Design review of a minibinder against a Marinomonas histidine triad protein

The surface covered on the target, a histidine triad superfamily protein from Marinomonas, consisted mostly of loops, with a few helical residues alongside. It mixed aromatic rings and prolines with polar side chains and accessible backbone groups.

Target sequence: MFELNPALDRDSVLVGHFSLCQLRIINDAQFPWFVLVPQRNNITEIYQLVEEDRQQLMTESCLLAETLHDAFSATKLNIAALGNQVPQLHVHHIVRYKTDPCWPGPIWGGFDAIPYEKENLAGILQKVQSLLSDDLTLPSDEAELYY

Starting binder, 94 residues: SRKGRYENFNPNDPDVQEVLRQARKAKDNIAKFAQKAHAEIGNPEIIAGGLWILYALKKGDEAEVREALRLLFQALDRHDIDPRKVIDVLRAVQ

Modelled complex:
């Protein structure tokens, strides 16, 4: 059974499931900021995934990146795996704009998170879920309630 | 359409000055701006620009404020978004 790190669970919201990864949005209203979490226990680095999973991660990352670029009119995407505080492998996908407060620097360590209001987050989730409807299995509130 | 109105940045443009005036009053309410702007504007590039102005004002870095205004207005022009949407959010969060 795959176990998500508690900090990732606390700081993000599930968008849906690809074949390998959970897609989550980081609860920070300042940046459109997503993470892919390969659903494999005891993985902290990409090289620890078997070859098939490494290829699948890249496939899911490229699909997400293209979708985010178009959906959010990105200037750039920043894609990275860091893991110094949360070692469980999660691959950031961050939409960047020349207008954002830390351009051209990385966003890590510069800003305290500002949580989304529920209705705003729901709107963003629905937009991304609709655009990825052919590739994501969506969370079910009824299924989550029974587990 | 307002597209093209802000193609060349003019710091004395009344809309630029009004954004700046309202941002100075709102600079202590950055979190409320982020949340309200998602509801009222929705465009993340514009929201990011508003946040940058507010952060720059809090730091007291006037050169950064000017650059953030310049880039915000270029983004407003590119997306054909009325700067009054930004002004109204800044007013609402004061």
């Amino acid at each position: 059974m795959f176990e998500l790190n508690p900090a990732l669970d606390r700081d993000s919201v599930l968008v849906g499931h690809f074949s390998l990864c959970q897609l989550r949005i980081i609860n920070d209203a300042q940046f459109p900021w997503f993470v892919l979490v390969p659903q494999r226990n005891n993985i902290t680095e990409i090289y620890q995934l078997v070859e098939e999973d490494r290829q699948q991660l890249m496939t899911e990352s490229c699909l997400l990146a293209e979708t985010l670029h178009d959906a959010f009119s990105a200037t750039k995407l920043n894609i990275a795996a860091l893991g110094n505080q949360v070692p469980q492998l999660h691959v950031h996908h961050i939409v960047r704009y020349k207008t954002d407060p830390c351009w051209p620097g990385p966003i890590w360590g510069g800003f305290d998170a500002i949580p989304y209001e529920k209705e705003n987050l729901a709107g963003i989730l629905q937009k991304v879920q609709s655009l990825l409807s052919d590739d994501l299995t969506l969370p079910s509130d009824e299924a989550e309630l029974y587990y | 359409s307002r597209k093209g109105r802000y193609e060349n940045f003019n710091p004395n443009d009344p809309d630029v000055q009004e954004v700046l005036r309202q941002a100075r009053k709102a600079k202590d309410n950055i979190a409320k701006f982020a949340q309200k702007a998602h509801a009222e504007i929705g465009n993340p590039e514009i929201i990011a620009g508003g946040l940058w102005i507010l952060y720059a004002l809090k730091k007291g870095d006037e050169a950064e404020v000017r650059e953030a205004l310049r880039l915000l207005f270029q983004a407003l022009d590119r997306h054909d978004i009325d700067p009054r949407k930004v002004i109204d959010v800044l007013r609402a969060v004061q």

All structures and outcomes described here were computed, and none was checked by experiment.

From the binder's second helix, Ala31, Ala34 and Gln35 lay against target Ile114, and His38 reached the backbone of target Ala29. The third helix, from Pro44 to Tyr55, ran along the target loops bearing Gln30 and Tyr97 through Pro101. Each variant was built on and compared with the reference, meaning the best design so far.

Y55M was modelled as a probable loss in affinity. Binder Tyr55 had hydrogen-bonded to target Gln30 while resting against Pro101 and Phe111. Methionine kept the nonpolar contacts but dropped the bond, and binder Gln35 lost contact with target Ile114. The tyrosine hydroxyl probably supplied something that packing alone could not.

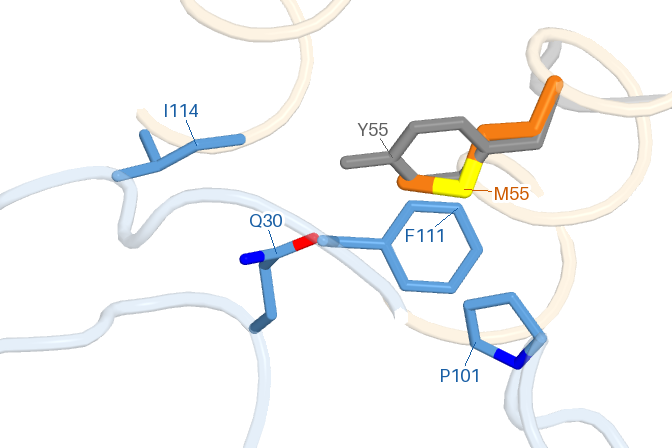
Y55M, with the old side chain in gray, the new one in orange, and target Gln30, Pro101, Phe111 and Ile114 in blue. Dashes in these pictures mark polar contacts in a single prediction; some don't hold up in repeat predictions, and the text doesn't count them.

Applied to this binder, A31Q was predicted to be neutral for binding. Alanine and glutamine both sat against target Ile114, and the added amide found no hydrogen-bond partner.

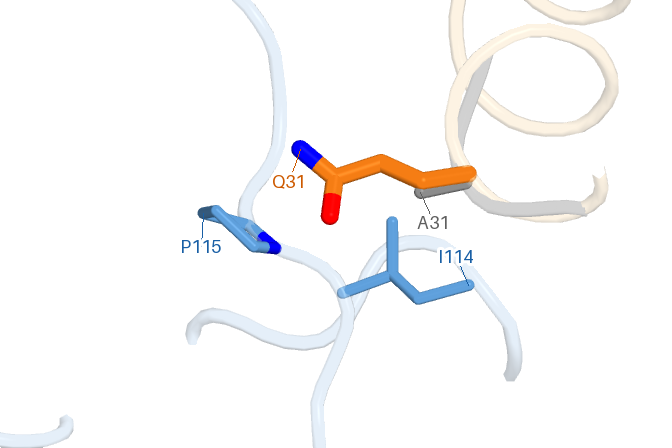
A31Q beside target Ile114 and Pro115.

With E64D in the fourth helix, binding was expected to stay flat. Glutamate had only grazed target Pro101, and the shorter aspartate made no consistent contact, so there was apparently little to lose.

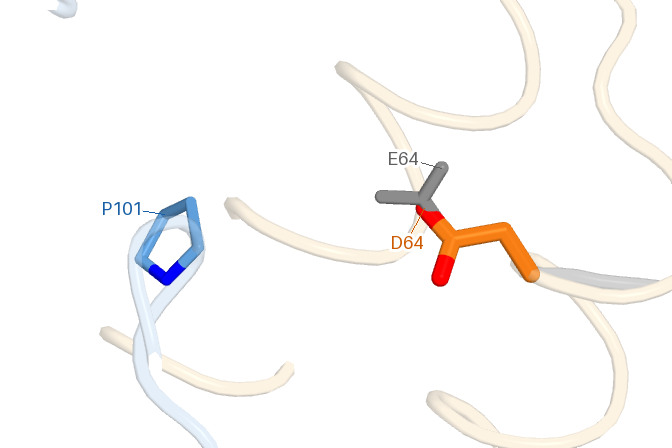
E64D with target Pro101.

The modelled interface for I30W was about as good as that of the reference. Isoleucine at this second-helix position merely brushed target Ile114, and the much larger tryptophan did no more.

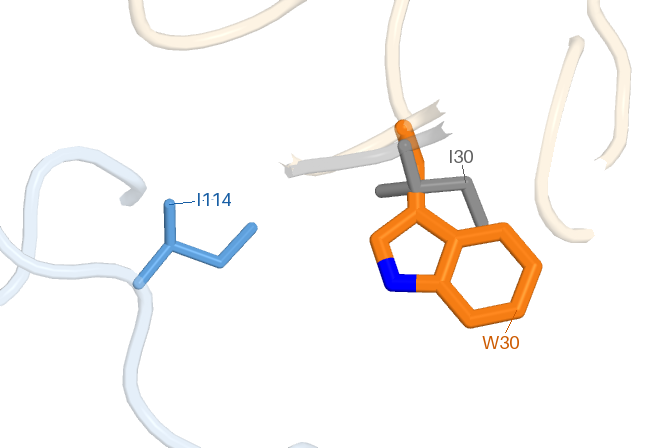
I30W near target Ile114.

In the P44F variant, the predicted interaction with the target was strengthened. Proline in the binder's third helix had touched target Pro32, Phe72 and Tyr97. Phenylalanine kept those partners and also reached Ala29, Phe31 and Tyr116. Its ring probably filled a largely aromatic hollow that proline was too small to occupy. This variant became the reference, and P44F was carried forward.

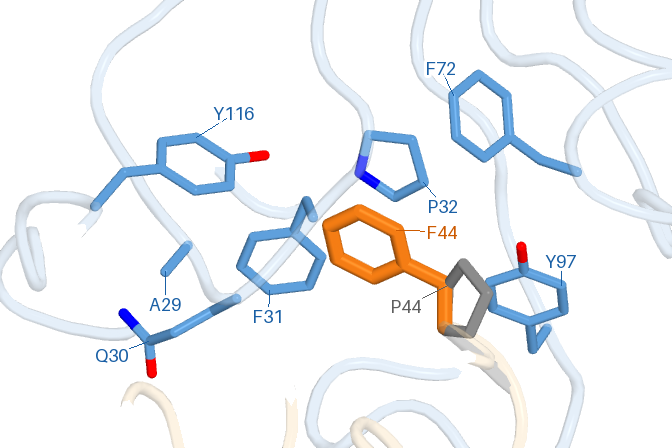
P44F among target Ala29, Gln30, Phe31, Pro32, Phe72, Tyr97 and Tyr116.

In terms of predicted binding, N10D left the binder on par with the reference. Neither residue at this binder loop position held a lasting contact with the target, so the new negative charge had no evident partner there.

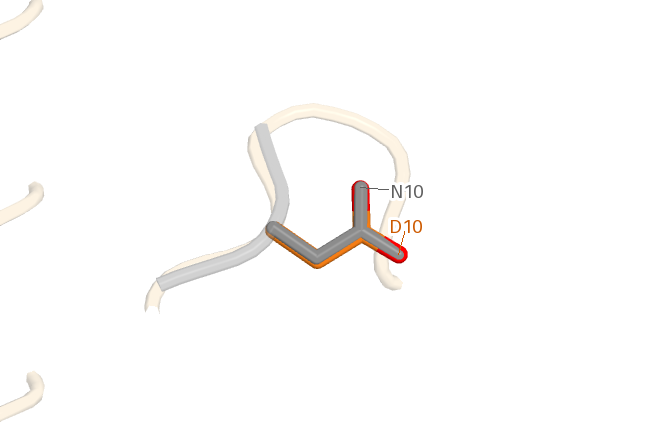
N10D, with no target residue close enough to be drawn.

A75S probably made no real difference to computed affinity. Both side chains only skimmed target Thr99 from the fourth helix, and the serine hydroxyl formed no bond with it.

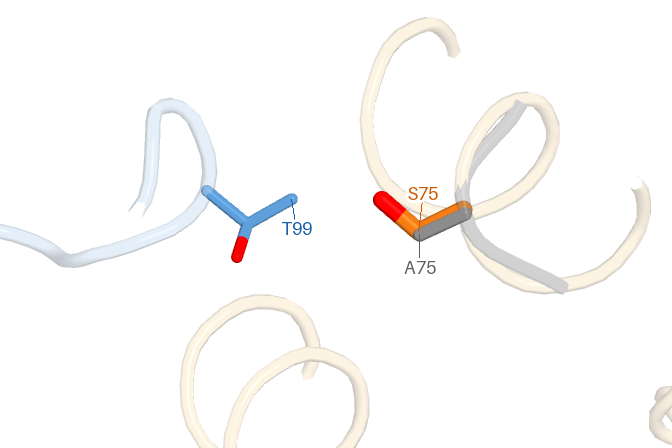
A75S near target Thr99.

H38S was predicted to be detrimental to binding. Binder His38 had hydrogen-bonded to the backbone of target Ala29 and leaned on Asn120. Serine lost that bond and made only glancing contact with target Tyr116, Asn120 and Ile124. Elsewhere, binder Phe44 exchanged target Ala29 for Ile124, and binder Ala48 picked up target Thr99. Although serine can form hydrogen bonds, it was probably too short to span the gap that histidine had bridged.

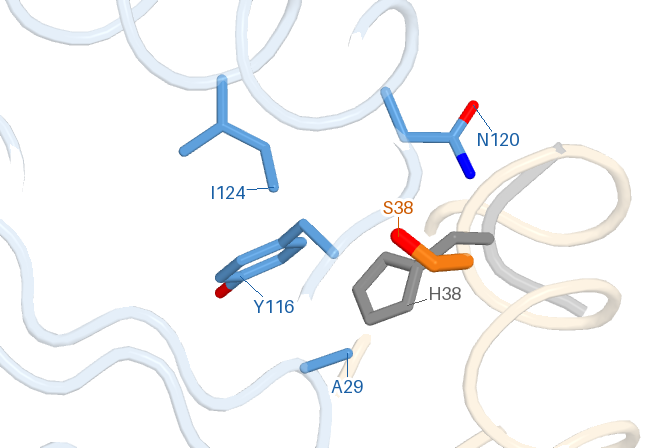
H38S with target Ala29, Tyr116, Asn120 and Ile124.

With F44Y applied, binding was expected to hold level. Tyrosine kept most of the phenylalanine's neighbors, traded target Ala29 for Ile124 and hydrogen-bonded to Tyr116, while binder Ala48 gained contact with target Thr99. The new bond may only have repaid the cost of taking a hydroxyl out of water. The reference kept Phe44.

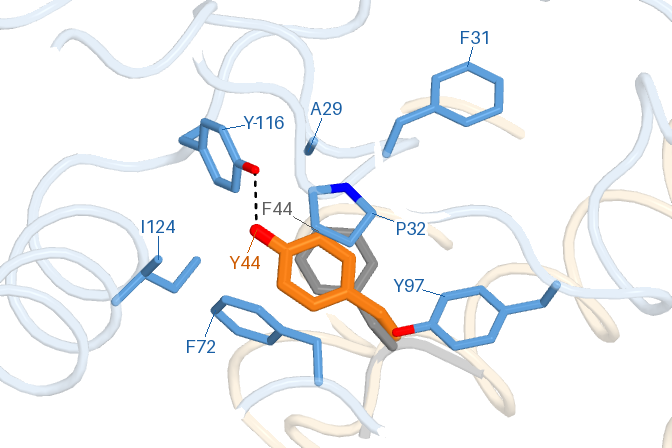
F44Y among target Ala29, Phe31, Pro32, Phe72, Tyr97, Tyr116 and Ile124.

The computed interface for G49V was worse than that of the reference. Glycine in the third helix had scarcely met target Thr99, whereas valine pressed against it. However, the backbone hydrogen bond from binder Glu45 to that threonine disappeared, and binder Leu71 shifted from target Lys98 to Thr99. The branched side chain probably crowded a spot where helix and loop needed to approach closely.

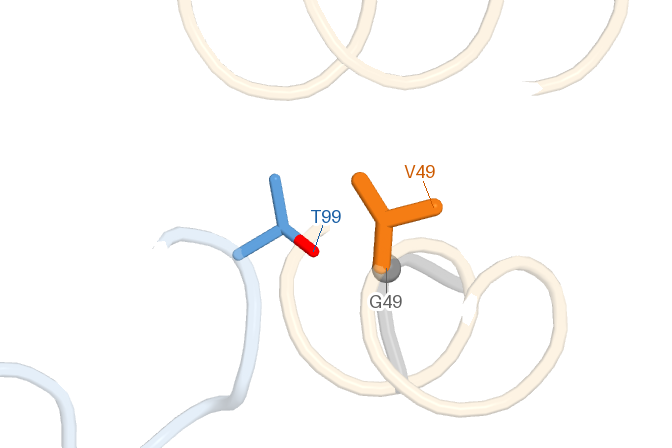
G49V beside target Thr99.

In the Q35M variant, the predicted interaction was preserved. Methionine gave up the glutamine's contact with target Ile114 and its hydrogen bond to the Pro115 backbone. It still lay against target Glu117, and its own backbone still bonded to Asn120, suggesting that the side-chain amide was dispensable.

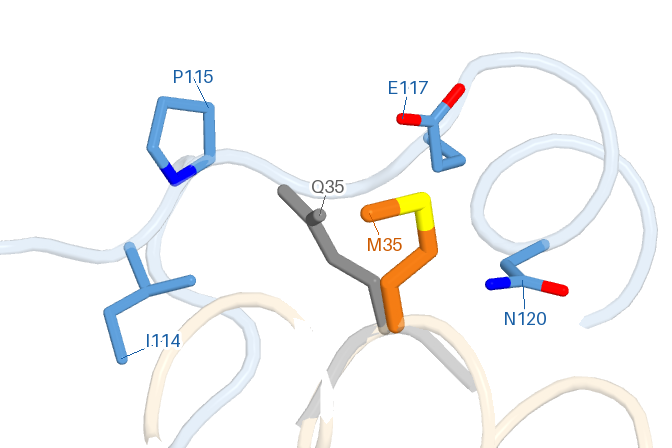
Q35M with target Ile114, Pro115, Glu117 and Asn120.

For modelled binding, W52Q put the binder level with the reference. Tryptophan in the third helix had covered target Thr99 and Pro101, and glutamine touched these as well as Asp100. A large aromatic ring seemed unnecessary against this fairly polar loop.

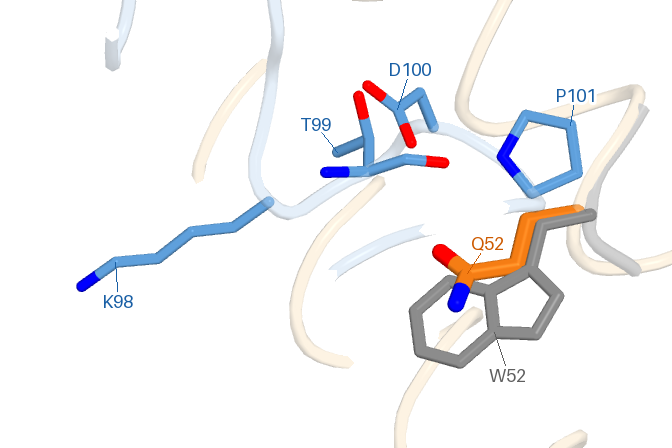
W52Q alongside target Lys98, Thr99, Asp100 and Pro101.

The prediction for E45N was no real change in affinity. Like glutamate, asparagine rested on target Tyr97 and bonded through its backbone to Thr99. It added another hydrogen bond to that threonine, perhaps merely replacing one with water.

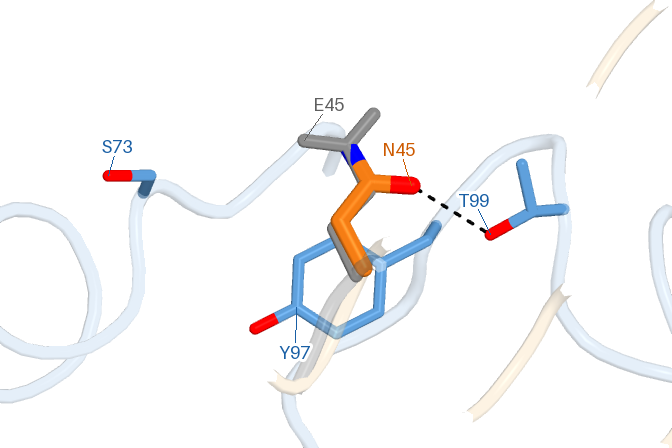
E45N with target Ser73, Tyr97 and Thr99.

Applied to the reference, Q35I was predicted to be neutral for binding. As with methionine, the contacts with target Ile114 and Pro115 went, while the packing against Glu117 and the backbone bond to Asn120 stayed. The position appeared to tolerate branched and unbranched side chains alike.

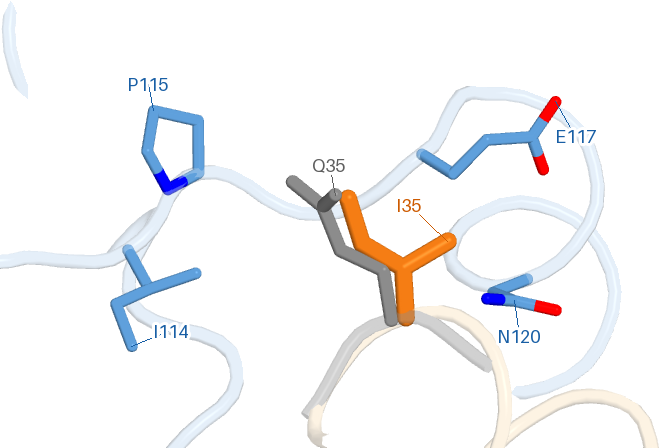
Q35I with target Ile114, Pro115, Glu117 and Asn120.

With A39T in the second helix, binding was expected to remain unchanged. Alanine had been at the limit of contact with target Asn120, and threonine formed a hydrogen bond to it. The contacts did not explain why this brought no benefit.

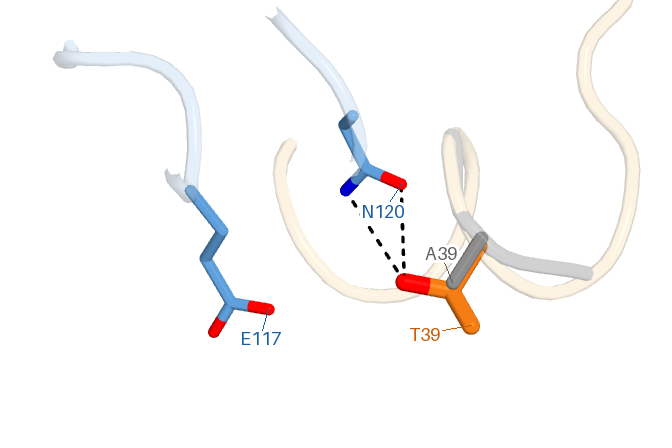
A39T near target Glu117 and Asn120.

The predicted interface for A31V roughly equalled that of the reference. Valine sat on target Ile114 as alanine had, and binder Phe44 gained contact with target Ile124. Together with A31Q, this suggested that extra bulk at binder position 31 was accepted but not rewarded.

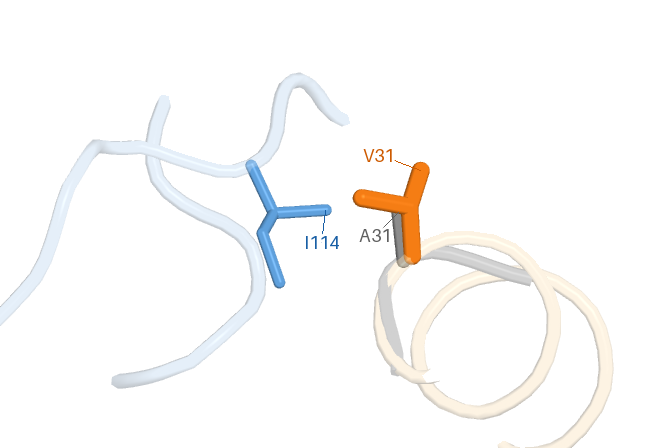
A31V beside target Ile114.

In the W52R variant, the modelled interaction with the target grew stronger. Arginine retained the tryptophan's contacts with target Thr99 and Pro101, added Asp100 and hydrogen-bonded to the backbone of Lys98. Glutamine had also reached target Asp100 without benefit, so that contact alone was an unlikely cause. The backbone bond was more plausible, perhaps helped by a positive charge near the aspartate, although no salt bridge was seen. W52R was kept.

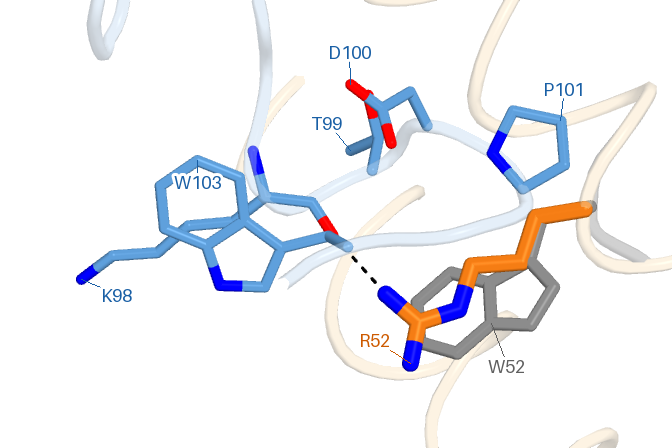
W52R alongside target Lys98, Thr99, Asp100, Pro101 and Trp103.

The best design overall combined P44F and W52R. It was predicted to bind far better than the starting design, and its interface was modelled with confidence.

Final sequence: SRKGRYENFNPNDPDVQEVLRQARKAKDNIAKFAQKAHAEIGNFEIIAGGLRILYALKKGDEAEVREALRLLFQALDRHDIDPRKVIDVLRAVQ

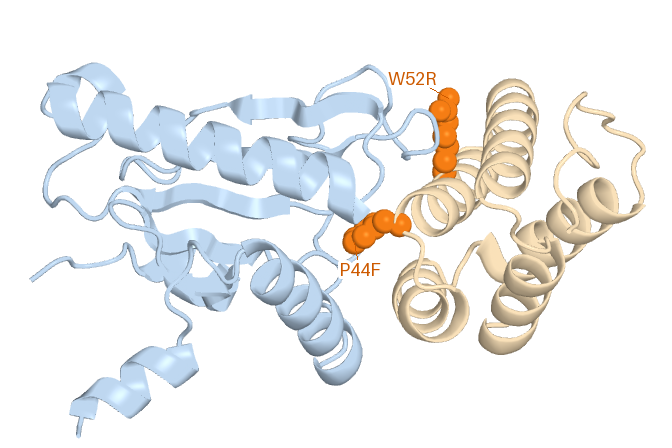
The final complex, with the target in pale blue, the binder in pale orange and the side chains changed by P44F and W52R as orange spheres.

Against this target, the predictions favored an aromatic ring at binder position 44, either phenylalanine or tyrosine, set among target Phe31, Pro32, Phe72, Tyr97 and Tyr116. They also favored side chains long enough to make particular hydrogen bonds: binder His38 to the target Ala29 backbone, binder Arg52 to the target Lys98 backbone, and binder Tyr55 to target Gln30. Glycine was preferred to valine at binder position 49, probably because it left room for the backbone at position 45 to bond to target Thr99. Binder Ala34, Ala48, Leu51 and Leu71 also lined the interface but were never varied.

The changes to avoid, by these predictions, were shortening binder His38, removing the hydrogen-bonding ring of Tyr55 and adding bulk at Gly49. Binder positions 31, 35 and 45 tolerated the substitutions tried, and mutations at the fringe of the interface or beyond it made little difference. Added hydrogen bonds to target side chains brought no predicted gain, so a new contact alone was a poor guide to a better design.